Antibody substitutions against ribonuclease P protein

The target is the ribonuclease P protein component from Mangrovibacterium: MGEFCLSKSDRLHSKKLIGELFEQGESFFVFPLKVVFLKASFDDGKAVKAAFSVSKRNFKRAVKRNYLKRLMREAYRLNRPALSSFLDERGEQLSVMFIYAAKELRDYQTVEKGMLKALDKLKLMLGDPE

The starting antibody Fv, with heavy and light chains each numbered sequentially: VH: QVQLQESGPGLVAPSQSLSITCTVSGFSLTSFDVNWVRQPPGKGLEWLGMILISGLTAYNSALKSRLSISKDNSKSQVFLKMNSLHTDDTARYYCARDDGKGLDYWGQGTTLTVSS VL: DIVLTQSPASLSASVGETVTITCRASGNIKGFFAWYQQKQGKSPQLLVYYASSLLDGVPSRFSGSGSGTQYSLKINSLQPEDFGSYYCQHSYGTTSTFGGGTKLEIK

The predicted pose of the binder on its target:
Amino acid sequence: MGEFCLSKSDRLHSKKLIGELFEQGESFFVFPLKVVFLKASFDDGKAVKAAFSVSKRNFKRAVKRNYLKRLMREAYRLNRPALSSFLDERGEQLSVMFIYAAKELRDYQTVEKGMLKALDKLKLMLGDPE
Amino acid sequence: QVQLQESGPGLVAPSQSLSITCTVSGFSLTSFDVNWVRQPPGKGLEWLGMILISGLTAYNSALKSRLSISKDNSKSQVFLKMNSLHTDDTARYYCARDDGKGLDYWGQGTTLTVSS
Amino acid sequence: DIVLTQSPASLSASVGETVTITCRASGNIKGFFAWYQQKQGKSPQLLVYYASSLLDGVPSRFSGSGSGTQYSLKINSLQPEDFGSYYCQHSYGTTSTFGGGTKLEIK
Repeated sequence: MGEFCLSKSDRLHSKKLIGELFEQGESFFVFPLKVVFLKASFDDGKAVKAAFSVSKRNFKRAVKRNYLKRLMREAYRLNRPALSSFLDERGEQLSVMFIYAAKELRDYQTVEKGMLKALDKLKLMLGDPE
Repeated sequence: QVQLQESGPGLVAPSQSLSITCTVSGFSLTSFDVNWVRQPPGKGLEWLGMILISGLTAYNSALKSRLSISKDNSKSQVFLKMNSLHTDDTARYYCARDDGKGLDYWGQGTTLTVSS
Repeated sequence: DIVLTQSPASLSASVGETVTITCRASGNIKGFFAWYQQKQGKSPQLLVYYASSLLDGVPSRFSGSGSGTQYSLKINSLQPEDFGSYYCQHSYGTTSTFGGGTKLEIK
């Protein structure tokens, strides 16, 4: 398994954790993304588990939704180490959902800028360690 | 529809304090940051500061000692307070929504005149 | 704070001409950069975000470019409605600044 893949263990799959994320999580916008996040506990030692979503309401064709999910995953995969290290140093773990919230298709550069700023904002939103 | 509206005192004497309220609708202050920007007559835009969704603030370093930004999420209001006013603080004051990419919605602004 | 040096401060041009406005940052702002248009008596309006992306509804004759510390706004085939003031802004980190502005006047 390639070390630069977004592995299965880096993905948020648990129906329970996803439910808690939407019921108890905090959210913010960084165009073109909406981000929902919640502190969590994982048994496997991962700092972050991430999920990626595109609204069927805004994009009815699966090919467009899959394209946008791939852009978000790639932008996250390439830029996630700083967030993971930040959480590891604090002894904290995070569930996060990245939602494509724009009405139009955007290119990779736009998605990557949004992702970079969203990852930085997650660090600000987590604040000082308890 | 997204709207921001500034409300302030209009005319204030030097050395007094300014308080301006930004009332927002069509979005939540728990999801978007808000910035304050002013524009003196005939001059350019000056960023004053912002309040993040968390309540953390950041300020223009030249004005930081005189500025305070706060908000009430339940009332959909953001507040700008500026102390020790000078005539140079005469300007149009704007609040604007920050969605991470830029200031995508602006209020119409409110004029402050500082005059004795 | 990162300083944005915007030039020129004023510019006269005829309809149909192409103009370029520049903005230089005192430090690398990694493309977290926007351009605004302000018409006389109106609030500023976002035109370009993330250095080169046009806000929906902005005519394609506008284009933003740049990276690092150097950024430009180009207006091709200038139209009567394009006259007004233009401002650059960075939003890298927790603070922000505007450039000094460019007043674009009809010749």

All structures and binding effects here are computed, and none is measured.

Problem: Suppose light G31R and light S53H are present. Is the antibody predicted to become a poorer binder?

Solution: Yes, a much poorer one. Light G31 in CDR-L1 only grazes target K113, while light S53 in CDR-L2 hydrogen-bonds to target T110. The variant has no reliable pose. Arginine may repel the lysine, or histidine may crowd the threonine, but their effects cannot be separated. The starting design remains the running best.

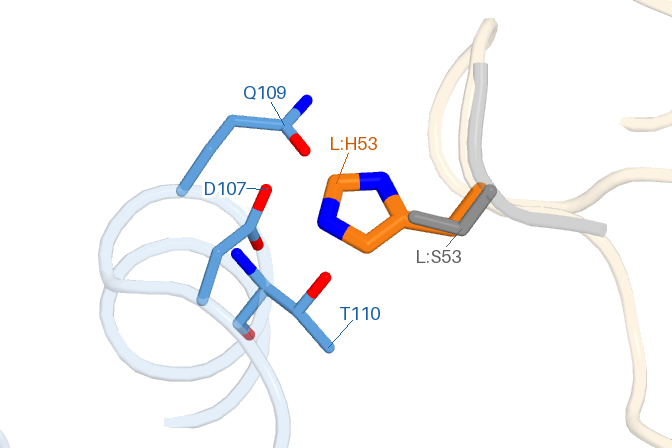
Light S53H laid onto the earlier pose near target D107, Q109 and T110, with the old side chain gray, the new one orange and target residues blue. Here and below, any dashes link polar atoms that lie close in one sampled model; the text follows the consensus of the predictions, so the two can differ.

Problem: Do heavy D99N and light S91T make the antibody stickier in the prediction?

Solution: No, far less sticky. Heavy 99 in CDR-H3 keeps its backbone pairing with target F31. Light S91 in CDR-L3 hydrogen-bonds to target K117 through backbone and side chain, whereas threonine keeps only the backbone bond. Heavy S31 also loses its backbone bond to target F29. A weaker hold on K117 may matter, as may the lost charge. Neither substitution stays.

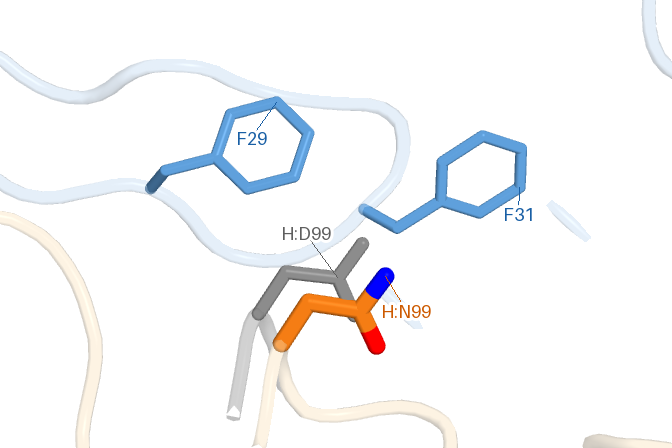
Heavy D99N beside target F29 and F31.

Problem: Tell me plainly whether heavy D33G with light T94I helps or harms predicted binding.

Solution: It harms it greatly. Glycine removes the salt bridge from heavy D33 in CDR-H1 to target K121. Light 94 in CDR-L3 still rests against target L124, but other light-chain contacts with target T110 and K113 disappear. The missing bridge is a plausible cause, though it is not isolated here. The pair is dropped.

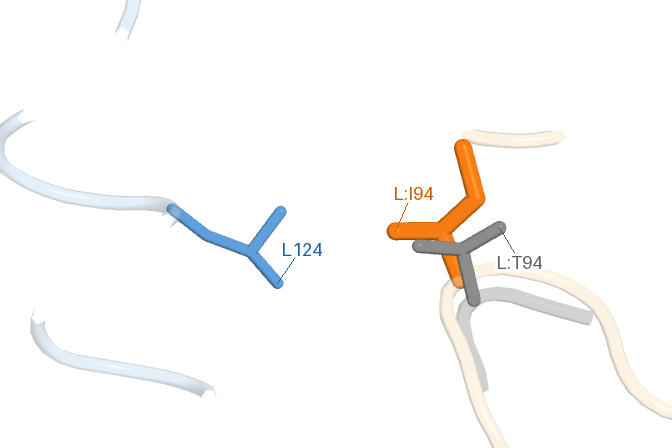
Light T94I beside target L124.

Problem: Suppose heavy F32L is present. Is the antibody expected to bind more poorly?

Solution: No, better. Phenylalanine and leucine at this CDR-H1 position both lie against target F29, and the backbone bond from heavy S31 to F29 is lost. These contacts do not explain the gain, though a smaller hydrophobic side chain may fit more comfortably. This variant becomes the running best.

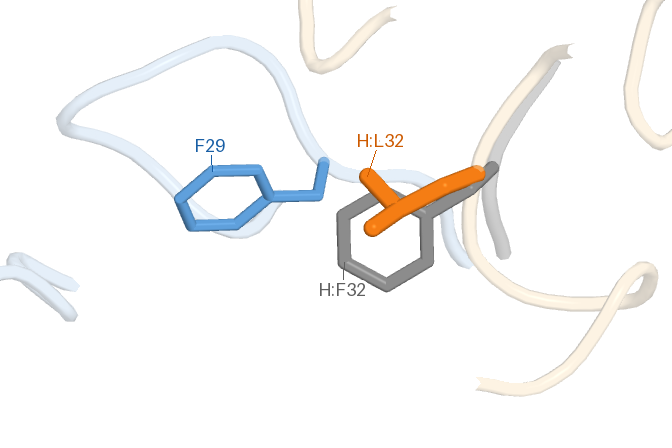
Heavy F32L beside target F29.

Problem: Does heavy K101L make the modelled antibody stickier?

Solution: No, much less sticky. Heavy K101 in CDR-H3 lies against target F31, and with leucine no dependable pose emerges. Lysine offers a long flexible chain and a positive charge, either of which may suit that aromatic ring better than a branched hydrophobe. The lysine stays.

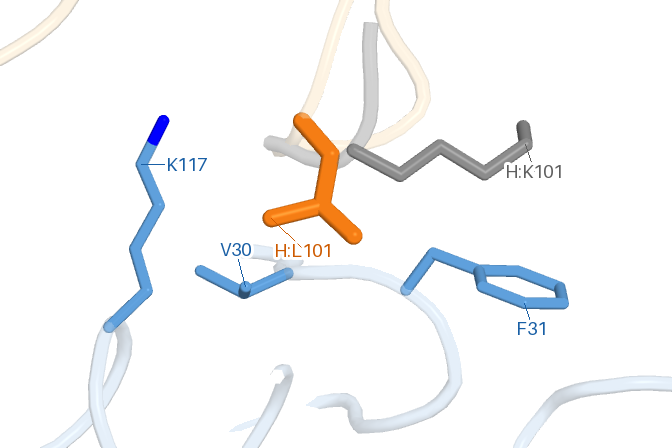
Heavy K101L with target V30, F31 and K117.

Problem: Do heavy D33G and light F32M help or harm computed binding?

Solution: They harm it. The salt bridge to target K121 again disappears. Methionine in CDR-L1 covers target K113, L116 and K117 as phenylalanine does. Light T94 gains contact with target L124, but light S53 loses a hydrogen bond to target Q109, and light S91 its backbone bond to K117. Suspicion falls again on the missing aspartate, without clearing methionine. The running best is unchanged.

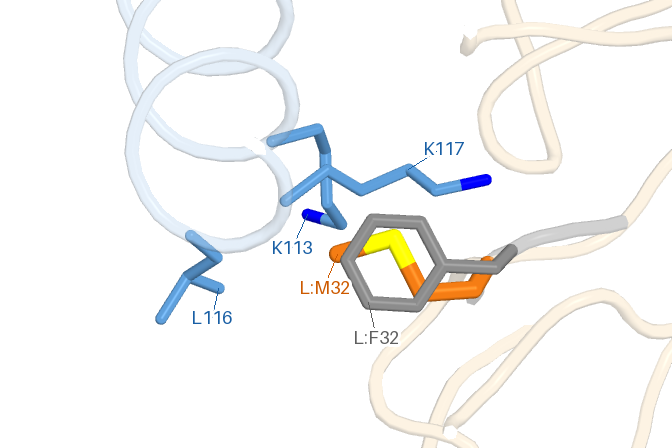
Light F32M with target K113, L116 and K117.

Problem: Suppose heavy L56N and light Y49F are present. Does predicted binding become poorer?

Solution: No, it improves. Heavy L56 in CDR-H2 only brushes target L124, and asparagine makes no lasting contact. Light Y49, a framework residue, sits against target F31. Phenylalanine keeps that contact and adds target R106, which also gains a hydrogen bond from the light L54 backbone. Removing the hydroxyl may let this region settle closer, but neither substitution can take sole credit. Both enter the running best.

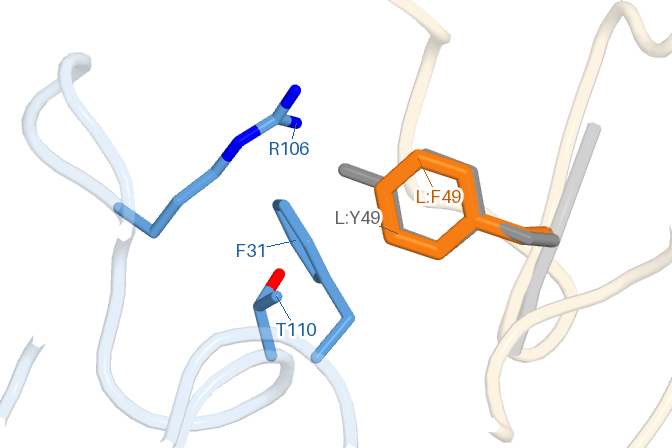
Light Y49F with target F31, R106 and T110.

Problem: Are heavy K101E and light D56F expected to make the antibody stickier?

Solution: No, far less sticky. Glutamate at heavy 101 still touches target F31, with the charge reversed. Light D56 in CDR-L2 forms a salt bridge with target R106 while sitting near the like-charged target E104. Phenylalanine keeps contact with E104 and removes that repulsion, but gives up the bridge. Either charge change could be costly, and both are discarded.

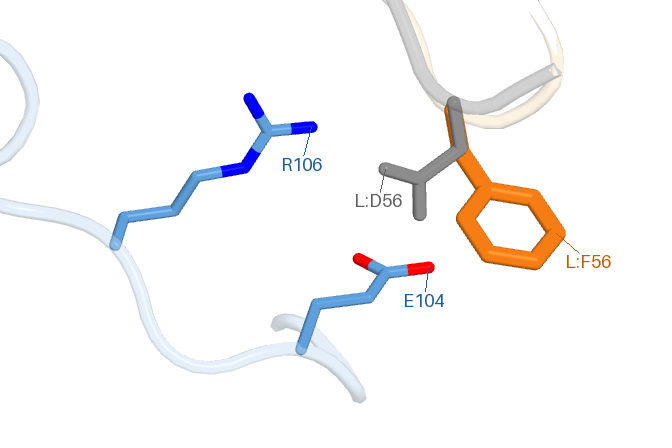
Light D56F with target E104 and R106.

Problem: Tell me plainly whether heavy G100S helps or harms modelled binding.

Solution: It harms it. The backbone of heavy G100 in CDR-H3 hydrogen-bonds to target K117. Serine instead presses against target V30 and K117, without that bond. Glycine probably provides the room or backbone shape the bond needs, and it is retained.

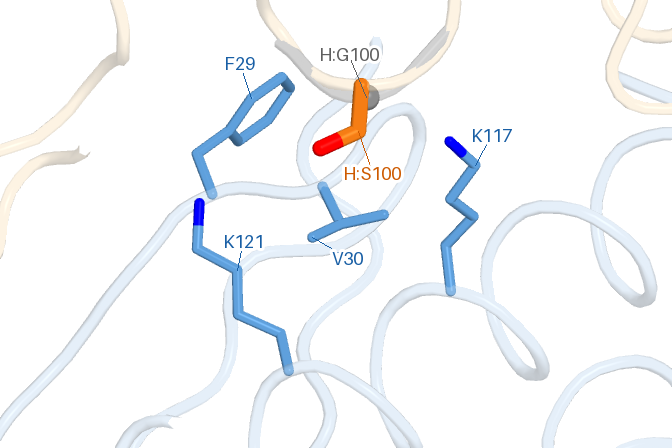
Heavy G100S with target F29, V30, K117 and K121.

Problem: Suppose heavy K101L and light Y50R are present. Is a poorer binder predicted?

Solution: Yes, a far poorer one. Light Y50 in CDR-L2 hydrogen-bonds to the backbone of target F31, bonds through its own backbone to target Q109, and lies along target T110, K113 and G114. The variant has no trustworthy pose. Arginine may be unwelcome near K113, but heavy K101L alone already has this effect, so little is learned about arginine. Neither is kept.

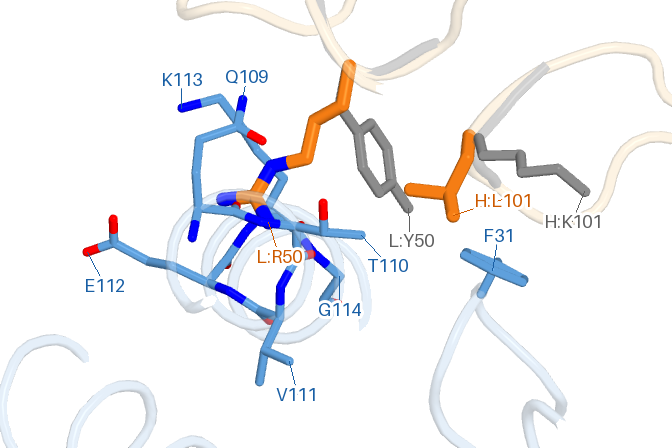
Light Y50R and heavy K101L laid onto the earlier pose, with target F31 and Q109 through G114.

Problem: Do light F49Y and light Y50W make the antibody stickier, as computed?

Solution: No, much less sticky. The restored tyrosine at light 49 holds neither target F31 nor R106. Tryptophan touches target F31, K113 and G114 but lacks the hydrogen bonds of light Y50. Heavy G100 and light K30 lose their backbone bonds to target K117 and K113, respectively, despite new CDR-H2 packing on target L124 and M125. The larger ring may disturb the fit, though the reversal could contribute. The running best stands.

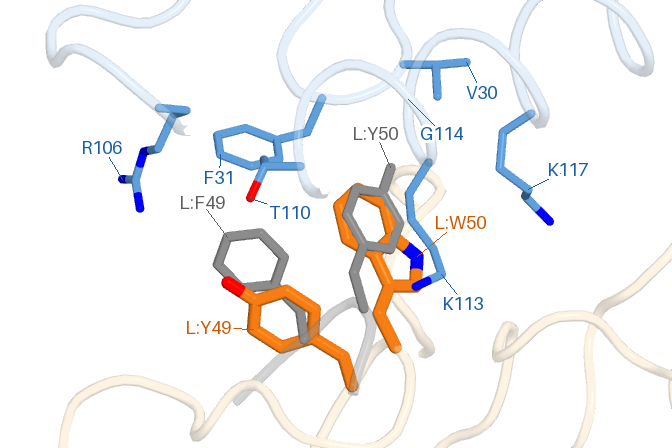
Light Y50W and light F49Y with target residues including F31, R106, T110 and K113.

Problem: Does heavy D33N help or harm predicted binding?

Solution: It harms it severely. Asparagine resembles aspartate in size but is neutral, and the salt bridge to target K121 dwindles to a glancing contact. Heavy I53 also leaves K121 and light F49 leaves target R106, while heavy S54 gains target M125. Together with the glycine variants, this suggests that the negative charge matters. Aspartate stays.

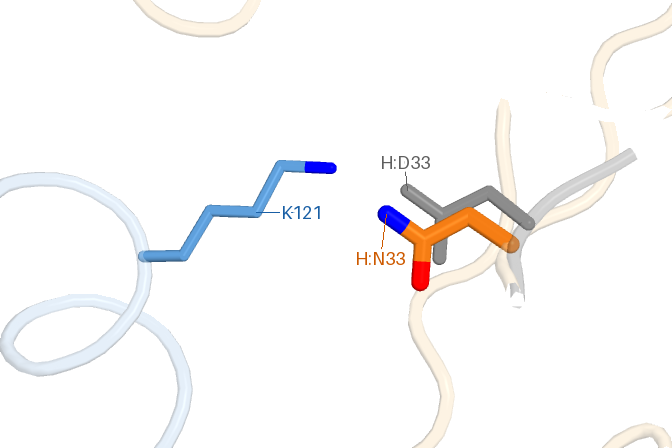
Heavy D33N beside target K121.

Problem: Suppose heavy I53P is present. Is the modelled antibody a poorer binder?

Solution: No, it is about as good as before. Heavy I53 in CDR-H2 touches target F28, K121 and M125, and proline keeps only M125. Neighboring heavy L52 takes up target K121, L124 and M125, perhaps offsetting this and the lost light-chain contacts with target R106, Q109 and K113. With no clear gain, the running best keeps isoleucine.

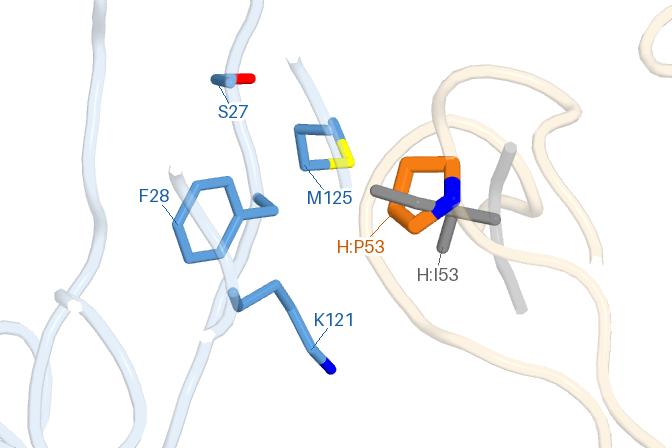
Heavy I53P with target S27, F28, K121 and M125.

Problem: Is light F49L predicted to make the antibody stickier?

Solution: No, far less sticky. Leucine loses the contacts with target F31 and R106, and the pose shifts. Contacts with target F29, K113 and K121 are lost elsewhere too. A flat aromatic ring seems to supply reach and shape that leucine lacks, so phenylalanine remains.

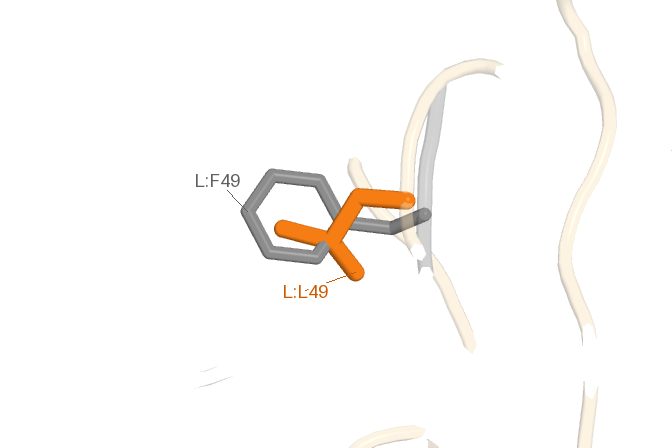
Light F49L, with the old binder laid onto the new pose and no target residue close enough to draw.

Problem: Tell me plainly whether light Y50E helps or harms expected binding.

Solution: It harms it greatly, and no convincing pose is found. Glutamate might seem suited to nearby target K113, but it probably cannot replace a ring that lies along the target helix while its hydroxyl reaches the target F31 backbone. Tyrosine stays.

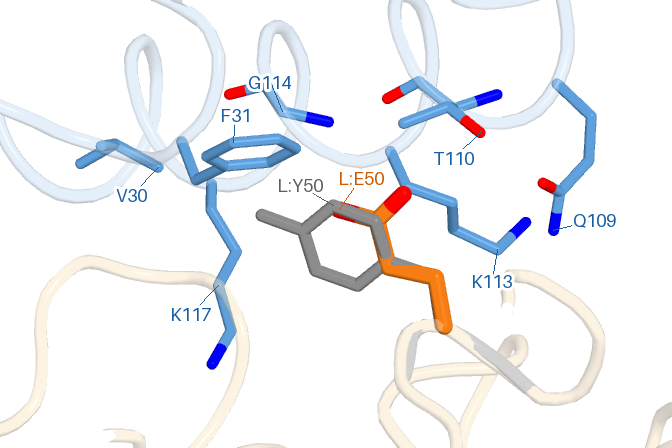
Light Y50E laid onto the earlier pose, with target residues including F31, Q109, T110 and K113.

The overall best carries heavy F32L, heavy L56N and light Y49F. It is predicted to bind far better than the start, with a confidently modelled interface: VH: QVQLQESGPGLVAPSQSLSITCTVSGFSLTSLDVNWVRQPPGKGLEWLGMILISGNTAYNSALKSRLSISKDNSKSQVFLKMNSLHTDDTARYYCARDDGKGLDYWGQGTTLTVSS VL: DIVLTQSPASLSASVGETVTITCRASGNIKGFFAWYQQKQGKSPQLLVFYASSLLDGVPSRFSGSGSGTQYSLKINSLQPEDFGSYYCQHSYGTTSTFGGGTKLEIK

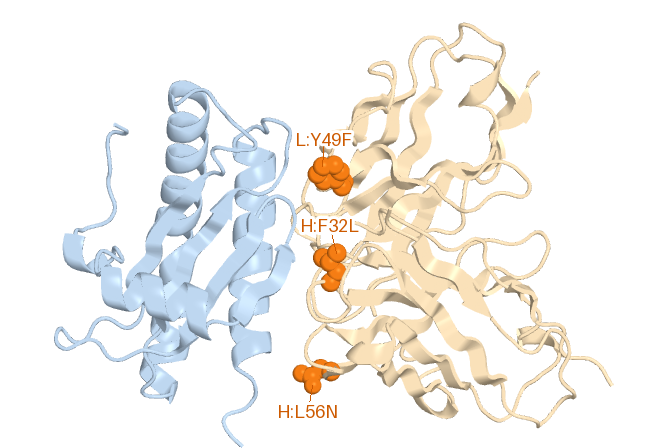
The final complex, with the target pale blue, the antibody pale orange and side chains that differ from the start as orange spheres.

On the target's strand and adjoining loop, the predictions favor leucine at heavy 32 against F29, with lysine at heavy 101 and aromatic rings at light 49 and 50 around F31. Tyrosine at light 50 also links this region to the target helix. Hydrophobic packing near target M125 appears more adaptable.

The predictions also favor precise partners for the target's positive residues: aspartate at heavy 33 for K121, and glycine at heavy 100 for K117. Light S91 and F32 beside target K117, light D56 opposite target R106, and the heavy D99 backbone against target F31 complete the main interface, though these positions are only varied in pairs. The changes to avoid are neutralizing heavy 33, enlarging heavy 100, putting leucine at heavy 101, and removing the ring at light 49 or 50.